A glutamate on an exposed strand is the landmark of this site, touched by all three helices of the starting minibinder. Hydrophobic side chains lie beside it, and nearby loops carry arginines. The target is a carboxypeptidase regulatory-like domain-containing protein from Planctomycetaceae.

Target sequence: MLKLHSPHTLKWVSLFGLFLAGCSYQPDDMPKIAPVTGVVTLDGQPLPEAEILFQPSSGRASTGMSDENGEYTLLFNRNTYGAKVDDHDVSIITYKQFDQSLSKLTAKVTEGDNVINLELKSKPKTKTR

Starting binder, 63 residues: QEYVPNPTRDEAMARITEFYMENGASEKDATGFADQFFDQLAGLPAKEGYRRFYETRVLKAQQ

Predicted structure:
């Protein structure tokens, strides 16, 4: 959150080296949301229609669903994509019709664009037919 | 999972959360999935939101 209502240059310069100096002035208690995308694979193959949850250490989780190429994008809420800048527990759910297991992973979301690939391994049993 | 044709909001949330827990999520994670599903519905009545969930998730998982 930045204050940009200053009339001219003088108040900006004196007040607001913070906006443009890249100051680390923001309090740690303000949530930062960063974009997260990636690919979900199962045994090296793209895994479509996987539901993904990124659960931060505190606060609101983000979710996504992989597409037909296994690609996903996280949504923080209906207006904002991404996830909190934090460490996350990652949960992935696939449809039961393929008897696939739930997997738990971890990931770190940092400021800036995050590309996080989620590599799953199947259980020893394979489908018949 | 049994379909409930006219749930209250709390009943719909419970059913959606239960679906995710049956599929291996912890209660906390299941709540996170369910909250996100309802957030995307942008104020649809609970009955319609649950019906959409059932059709797109529960029935699809049975195929």
């Amino acid at each position: 959150m930045l204050k940009l209502h200053s009339p001219h240059t003088l108040k900006w310069v004196s007040l607001f080296g913070l906006f443009l100096a890249g100051c680390s002035y923001q309090p740690d208690d303000m949530p930062k949301i960063a974009p997260v995308t990636g690919v979900v694979t199962l045994d090296g193959q793209p895994l479509p229609e996987a539901e993904i949850l990124f659960q931060p250490s505190s606060g609101r989780a983000s979710t996504g669903m992989s597409d037909e190429n296994g690609e996903y994008t996280l949504l923080f809420n209906r207006n904002t994509y991404g996830a909190k800048v934090d460490d996350h527990d990652v949960s992935i759910i696939t449809y039961k019709q393929f008897d696939q297991s739930l997997s738990k992973l971890t990931a770190k979301v940092t400021e800036g664009d995050n590309v996080i690939n989620l590599e799953l391994k199947s259980k020893p049993k394979t489908k018949t037919r | 999972q049994e379909y409930v044709p006219n749930p209250t909001r709390d009943e719909a949330m419970a059913r959606i959360t239960e679906f995710y827990m049956e599929n291996g999520a912890s209660e906390k994670d299941a709540t996170g999935f369910a909250d996100q599903f309802f957030d995307q519905l942008a104020g649809l009545p609970a009955k319609e939101g649950y019906r959409r969930f059932y059709e797109t998730r529960v029935l699809k998982a049975q195929q």

All structures and outcomes here are computed rather than measured, with each substitution judged by how a model rates the predicted interface.

## A25L and D29E

Problem: What follows from A25L in a binder loop, together with D29E in helix 2?

Solution: Predicted binding is about the same, so the starting design stays. Leu25 rests against target Ile93 and Leu102, which alanine only grazed. Glu29 keeps the salt bridge to target Lys104 but loses hydrogen bonds to target Gln55 and Ser91. The gain and loss may cancel.

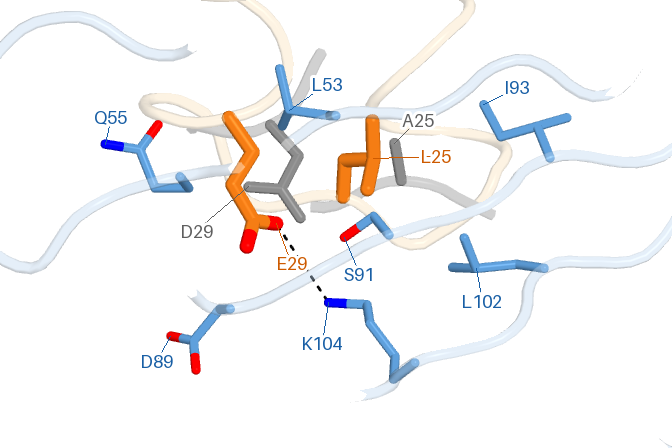
D29E and A25L near target Gln55, Ile93, Leu102 and Lys104, with old side chains gray, new ones orange and target residues blue. The close-ups each come from a single predicted structure, whose polar contacts are dashed; the text goes by what most predictions agree on, which may be fewer bonds.

## Q36N

Problem: Q36N shortens an amide side chain in helix 2. Does one carbon matter?

Solution: The variant comes out ahead in the prediction and is carried forward. Glutamine hydrogen-bonds to the backbone of target Ala61 and Phe76. Asparagine keeps the first bond and trades the second for bonds to target Arg60 and Thr63, suggesting a better fit among these polar groups.

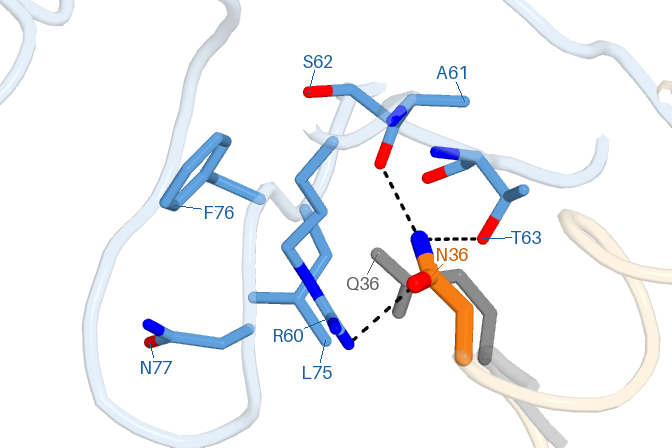
Q36N beside target Arg60, Ala61, Thr63 and Phe76.

## N36Q and D39E

Problem: What if N36Q and D39E lengthen two side chains in helix 2?

Solution: Predicted binding is weaker, and neither is kept. Gln36 gives up the hydrogen bonds to target Arg60 and Thr63. Glu39 still pairs with that arginine but loses the bond to the backbone of target Arg78. The reversal at 36 could suffice as an explanation, leaving the share of D39E unclear.

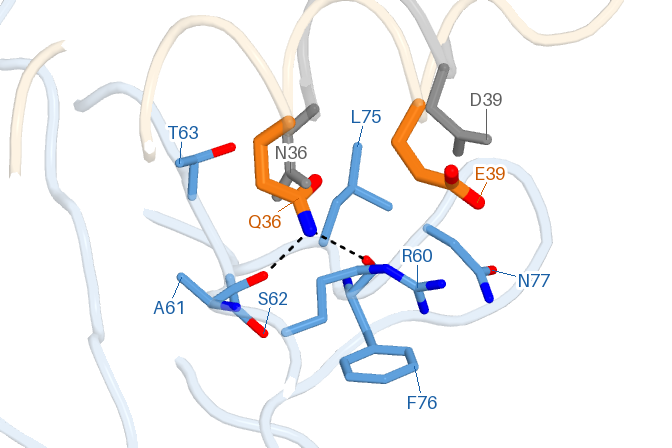
N36Q and D39E with target Arg60, Thr63 and Asn77.

## N23R

Problem: How does a long, positive side chain fare in helix 1, through N23R?

Solution: Predicted binding is stronger, and Arg23 joins the best design so far. Where asparagine only skims the surface, arginine lies against target Ile93 and Tyr95. No salt bridge appears, so the benefit probably comes from its reach.

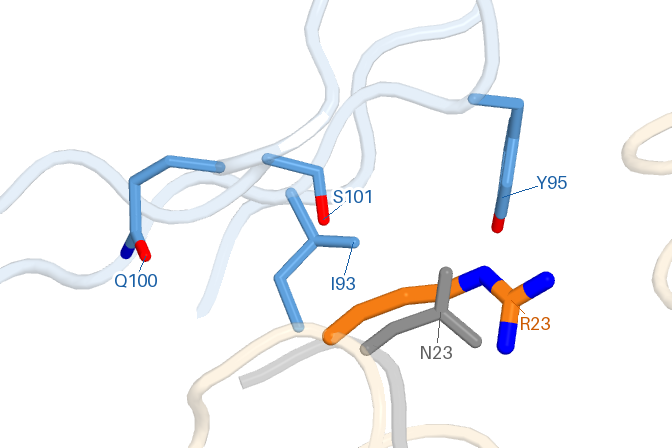
N23R near target Ile93 and Tyr95.

## F19L and R57K

Problem: F19L in helix 1 and R57K in helix 3 both conserve chemical class. What is their effect?

Solution: The pair comes out behind in the prediction and is dropped. Lys57 retains arginine's salt bridge to target Glu51, and neither residue at binder position 19 steadily touches the target. Binder Ala61 loses contact with target Tyr95, but neither substitution can be singled out.

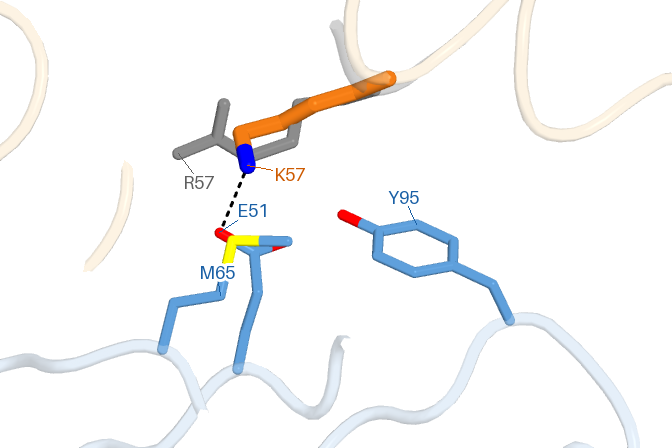
R57K beside target Glu51, Met65 and Tyr95.

## R57Y

Problem: What does an aromatic ring do at the same helix 3 position, with R57Y?

Solution: Predicted binding is far weaker, so arginine stays. Tyrosine hydrogen-bonds to target Glu51 and touches target Met65 and Tyr95, but the salt bridge disappears, as does binder Ala61's contact with Tyr95. Added packing apparently cannot replace the charge pair.

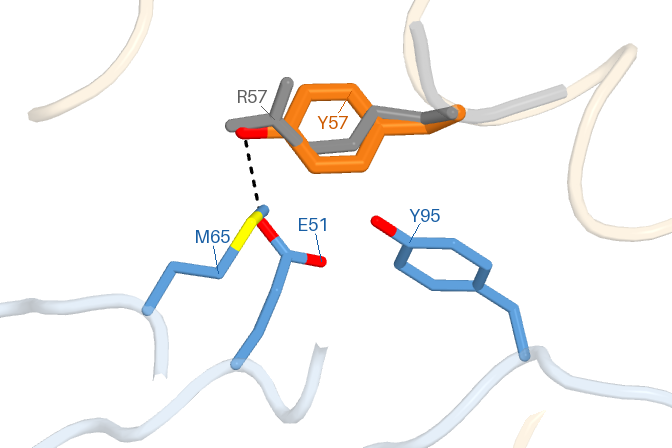
R57Y with target Glu51, Met65 and Tyr95.

## F33V and D39V

Problem: How does helix 2 respond to two valines, F33V and D39V?

Solution: The variant falls far behind in the prediction and is set aside. Phe33 spans target Glu51, Ile52, Leu53, Thr63 and Ile93, whereas valine reaches only Glu51 and Leu53. Val39 forfeits salt bridges to target Arg60 and Arg78. Either loss could be responsible.

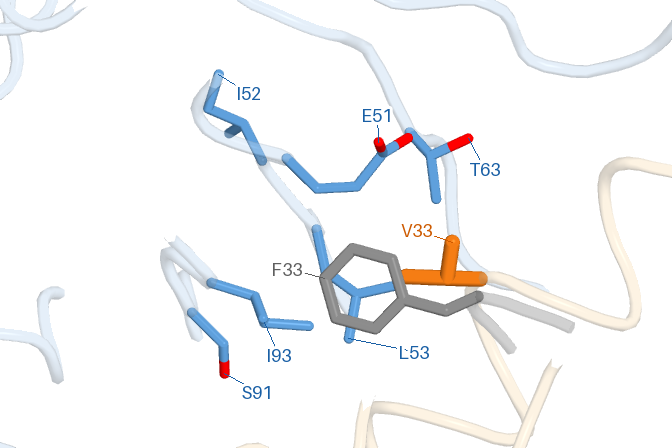
F33V against target Glu51, Leu53, Thr63 and Ile93.

## N36D

Problem: N36D keeps the shape of this helix 2 residue and adds negative charge. Which way does the prediction move?

Solution: Predicted binding is much weaker, and Asn36 remains. Aspartate gains a salt bridge to target Arg60 but loses the bond to the backbone of target Ala61, while binder Asp39 loses its backbone bond to target Arg78. The position seems to need a hydrogen-bond donor, which aspartate lacks.

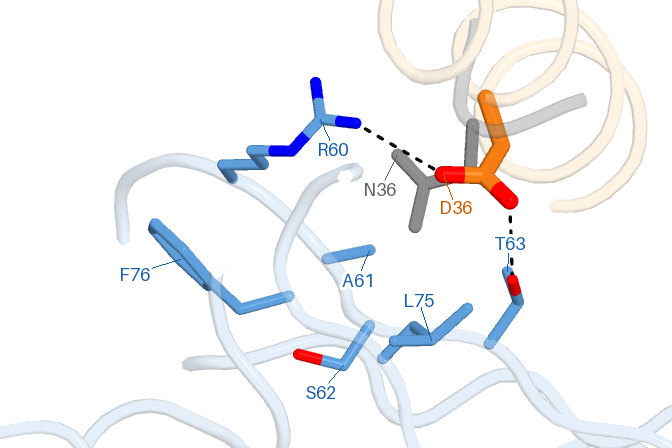
N36D near target Arg60, Ala61 and Thr63.

## R57W and Q63W

Problem: What comes of R57W in helix 3 plus Q63W at the binder's tail?

Solution: This variant comes out far behind in the prediction and is discarded. The model cannot place the binder reliably, so the new contacts are unknown. Gln63 had no steady partner, while replacing Arg57 removes the charge that paired with target Glu51, a plausible contributor.

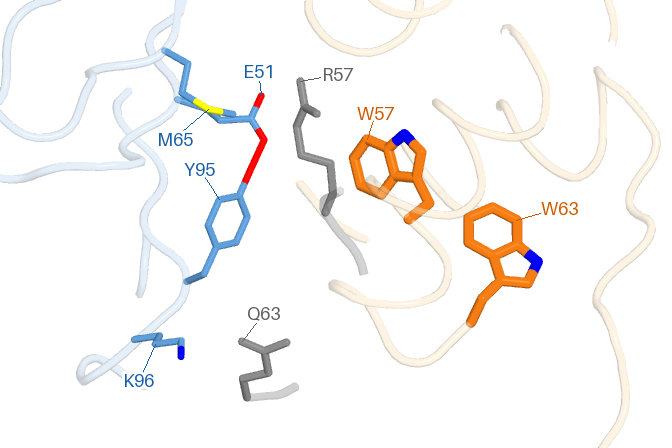
R57W and Q63W laid onto the earlier design's pose, near target Glu51, Met65 and Tyr95.

## G24Y

Problem: G24Y puts a large side chain in the loop after helix 1. What happens?

Solution: Predicted binding weakens greatly, so glycine is retained. Gly24 brushes target Leu102, and tyrosine finds no lasting contact. The contacts do not explain the drop, though the turn may need glycine's backbone freedom.

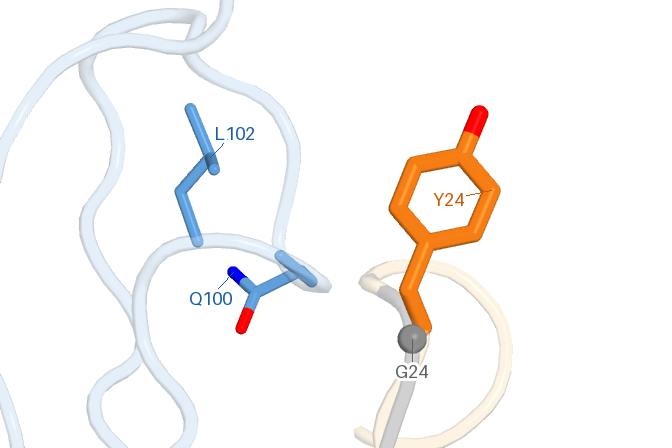
G24Y near target Gln100 and Leu102.

## K28L and G32Y

Problem: How do K28L and G32Y, both in helix 2, affect the design?

Solution: It ends up far behind in the prediction, and both are dropped. Leu28 scarcely reaches target Gln55, where lysine rested. Gly32 lies close to target Leu53 and Thr63, whereas tyrosine leans on target Arg60 and Ala61. Binder Asp29 and Asn36 both lose hydrogen bonding, perhaps through crowding, but the substitutions' effects cannot be separated.

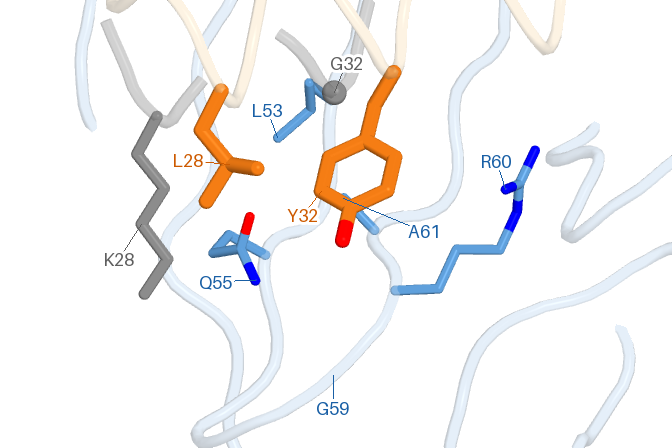
G32Y and K28L with target Gln55, Arg60 and Ala61.

## D39Y and Q40M

Problem: What if two neighbours in helix 2 become less polar, through D39Y and Q40M?

Solution: Predicted binding is far weaker, leaving the best design so far unchanged. Met40 touches target Leu75 as glutamine did. Tyr39 lies against target Arg60 but has none of aspartate's salt bridges, making it the likelier cause.

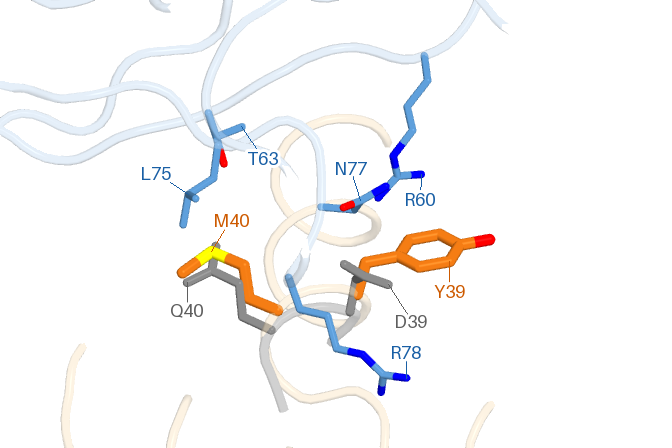
D39Y and Q40M beside target Arg60, Leu75 and Arg78.

## Y20E and A61Q

Problem: Where does a variant with Y20E in helix 1 and A61Q in helix 3 rank?

Solution: It lands far behind in the prediction and is not kept. No dependable binding arrangement emerges. Tyr20 had hydrogen-bonded to target Glu51, which a glutamate might repel, and binder Ala61 had sat against target Tyr95. Either substitution could matter.

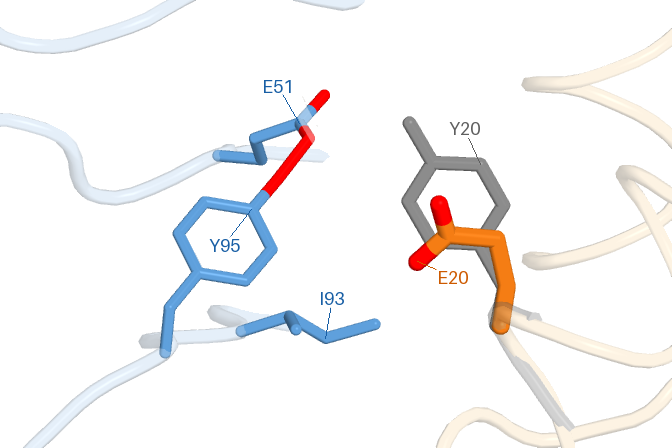
Y20E laid onto the earlier design's pose, near target Glu51 and Ile93.

## G32W

Problem: What does G32W do on its own in helix 2?

Solution: Predicted binding is much weaker, and glycine stays. The binder's placement becomes uncertain. Since Gly32 faces target Leu53 and Thr63, and the tyrosine variant also trailed, there is probably little room for a ring here.

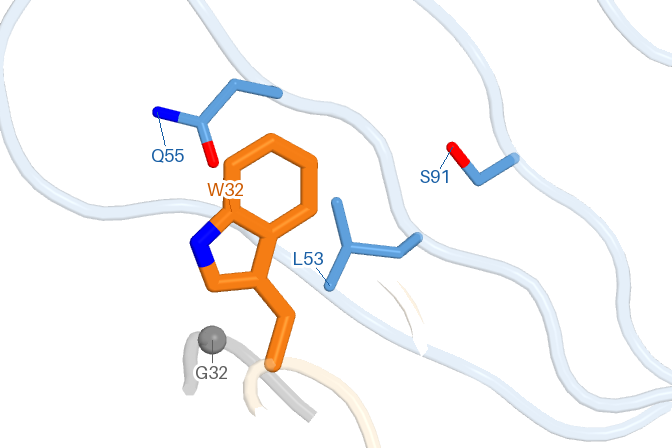
G32W near target Leu53, Gln55 and Ser91.

## F38M and G49Q

Problem: What results from F38M in helix 2 with G49Q in helix 3?

Solution: The pair comes out ahead in the prediction, and both are carried forward. Neither position steadily touches the target before or after, so contacts offer no explanation. Glutamine suits helices better than glycine, and methionine may alter internal packing, but these are conjectures.

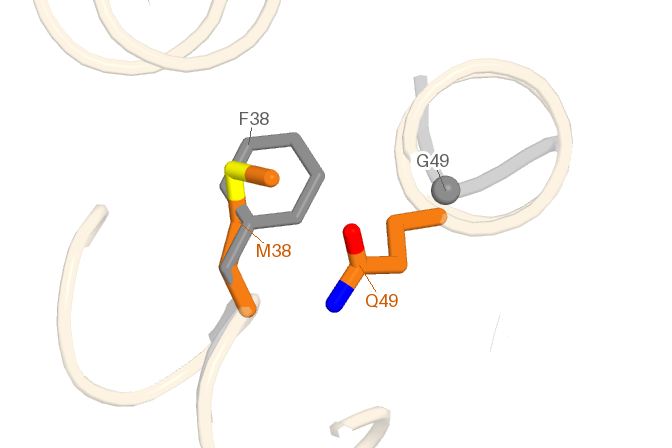
F38M and G49Q, with no target residue close enough to draw.

## Y20Q and D35R

Problem: How does the design fare with Y20Q in helix 1 and the charge reversal D35R in helix 2?

Solution: Predicted binding is far weaker, and neither is adopted. Gln20 still touches target Ile93 but loses tyrosine's hydrogen bond to target Glu51. Arg35 loses aspartate's salt bridge to target Arg60 and may repel it. The binder shifts, its Arg23 now pairing with Glu51 while its Asp39 loses the bridge to Arg60.

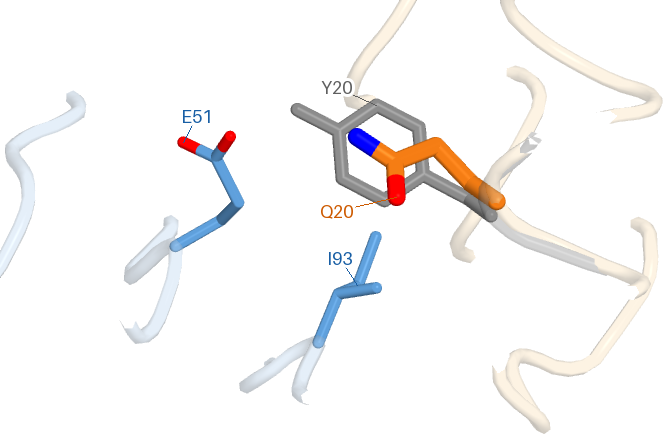
Y20Q near target Glu51 and Ile93, with the old binder laid onto the new pose.

## D35L and D39A

Problem: D35L and D39A make two helix 2 positions nonpolar. What is the outcome?

Solution: The variant is far behind in the prediction and is set aside. Both aspartates had paired with target Arg60, and Asp39 also with target Arg78. Leu35 has no steady partner and Ala39 hardly reaches either arginine, suggesting that the lost charge pairing matters.

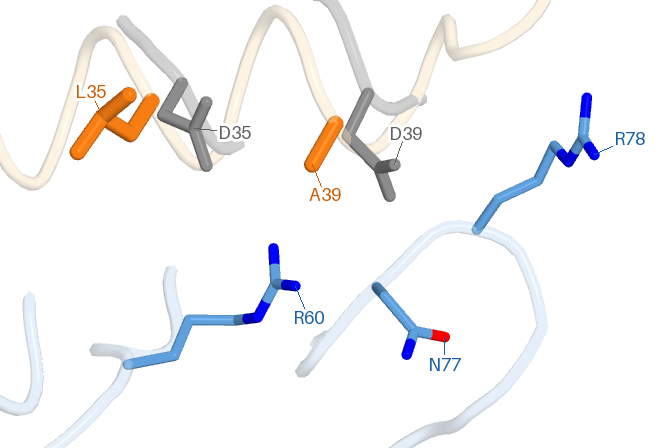
D39A and D35L with target Arg60, Asn77 and Arg78.

## D39Y

Problem: What happens with D39Y alone in helix 2?

Solution: Predicted binding is much weaker, so Asp39 stays. Tyrosine settles against target Arg60, Phe76 and Asn77, but the salt bridges and the backbone bond to target Arg78 vanish. This substitution is thus enough for a large drop, probably because these loops prefer an acid.

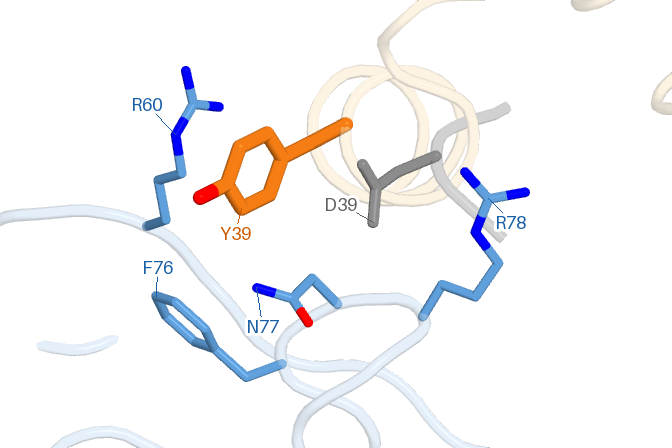
D39Y among target Arg60, Phe76, Asn77 and Arg78.

## What the target wants

The best design overall carries N23R, Q36N, F38M and G49Q, and its predicted binding is far stronger than that of the start.

Final sequence: QEYVPNPTRDEAMARITEFYMERGASEKDATGFADNFMDQLAGLPAKEQYRRFYETRVLKAQQ

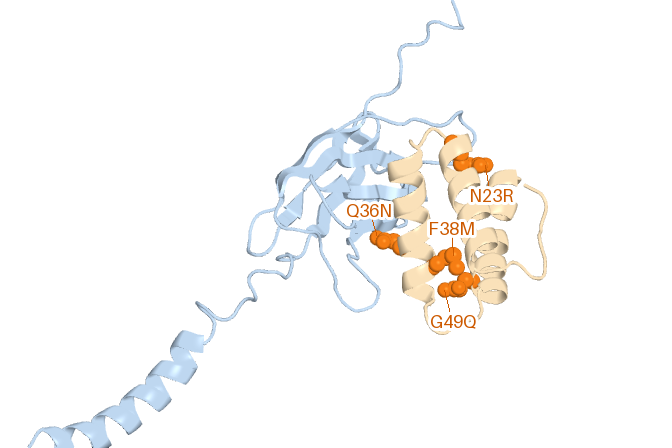
The final complex, with the target pale blue, the binder pale orange and side chains that differ from the start as orange spheres.

Along the target's strands, the predictions favor aromatic residues at binder positions 20 and 33 covering target Glu51 and Ile93, although each was changed only alongside another substitution. They also favor binder Arg57 to pair with that glutamate and the long Arg23 to reach the isoleucine.

Toward the target's arginine-bearing loops, they favor a short, neutral amide at binder position 36 and aspartate at 39, probably supported by Asp35. Away from the interface, binder Met38 and Gln49 are favored as a pair.

The predictions argue against bulky rings in place of binder Gly24 or Gly32, an acid at 36, and trading the salt bridges at 39 or 57 for aromatic packing.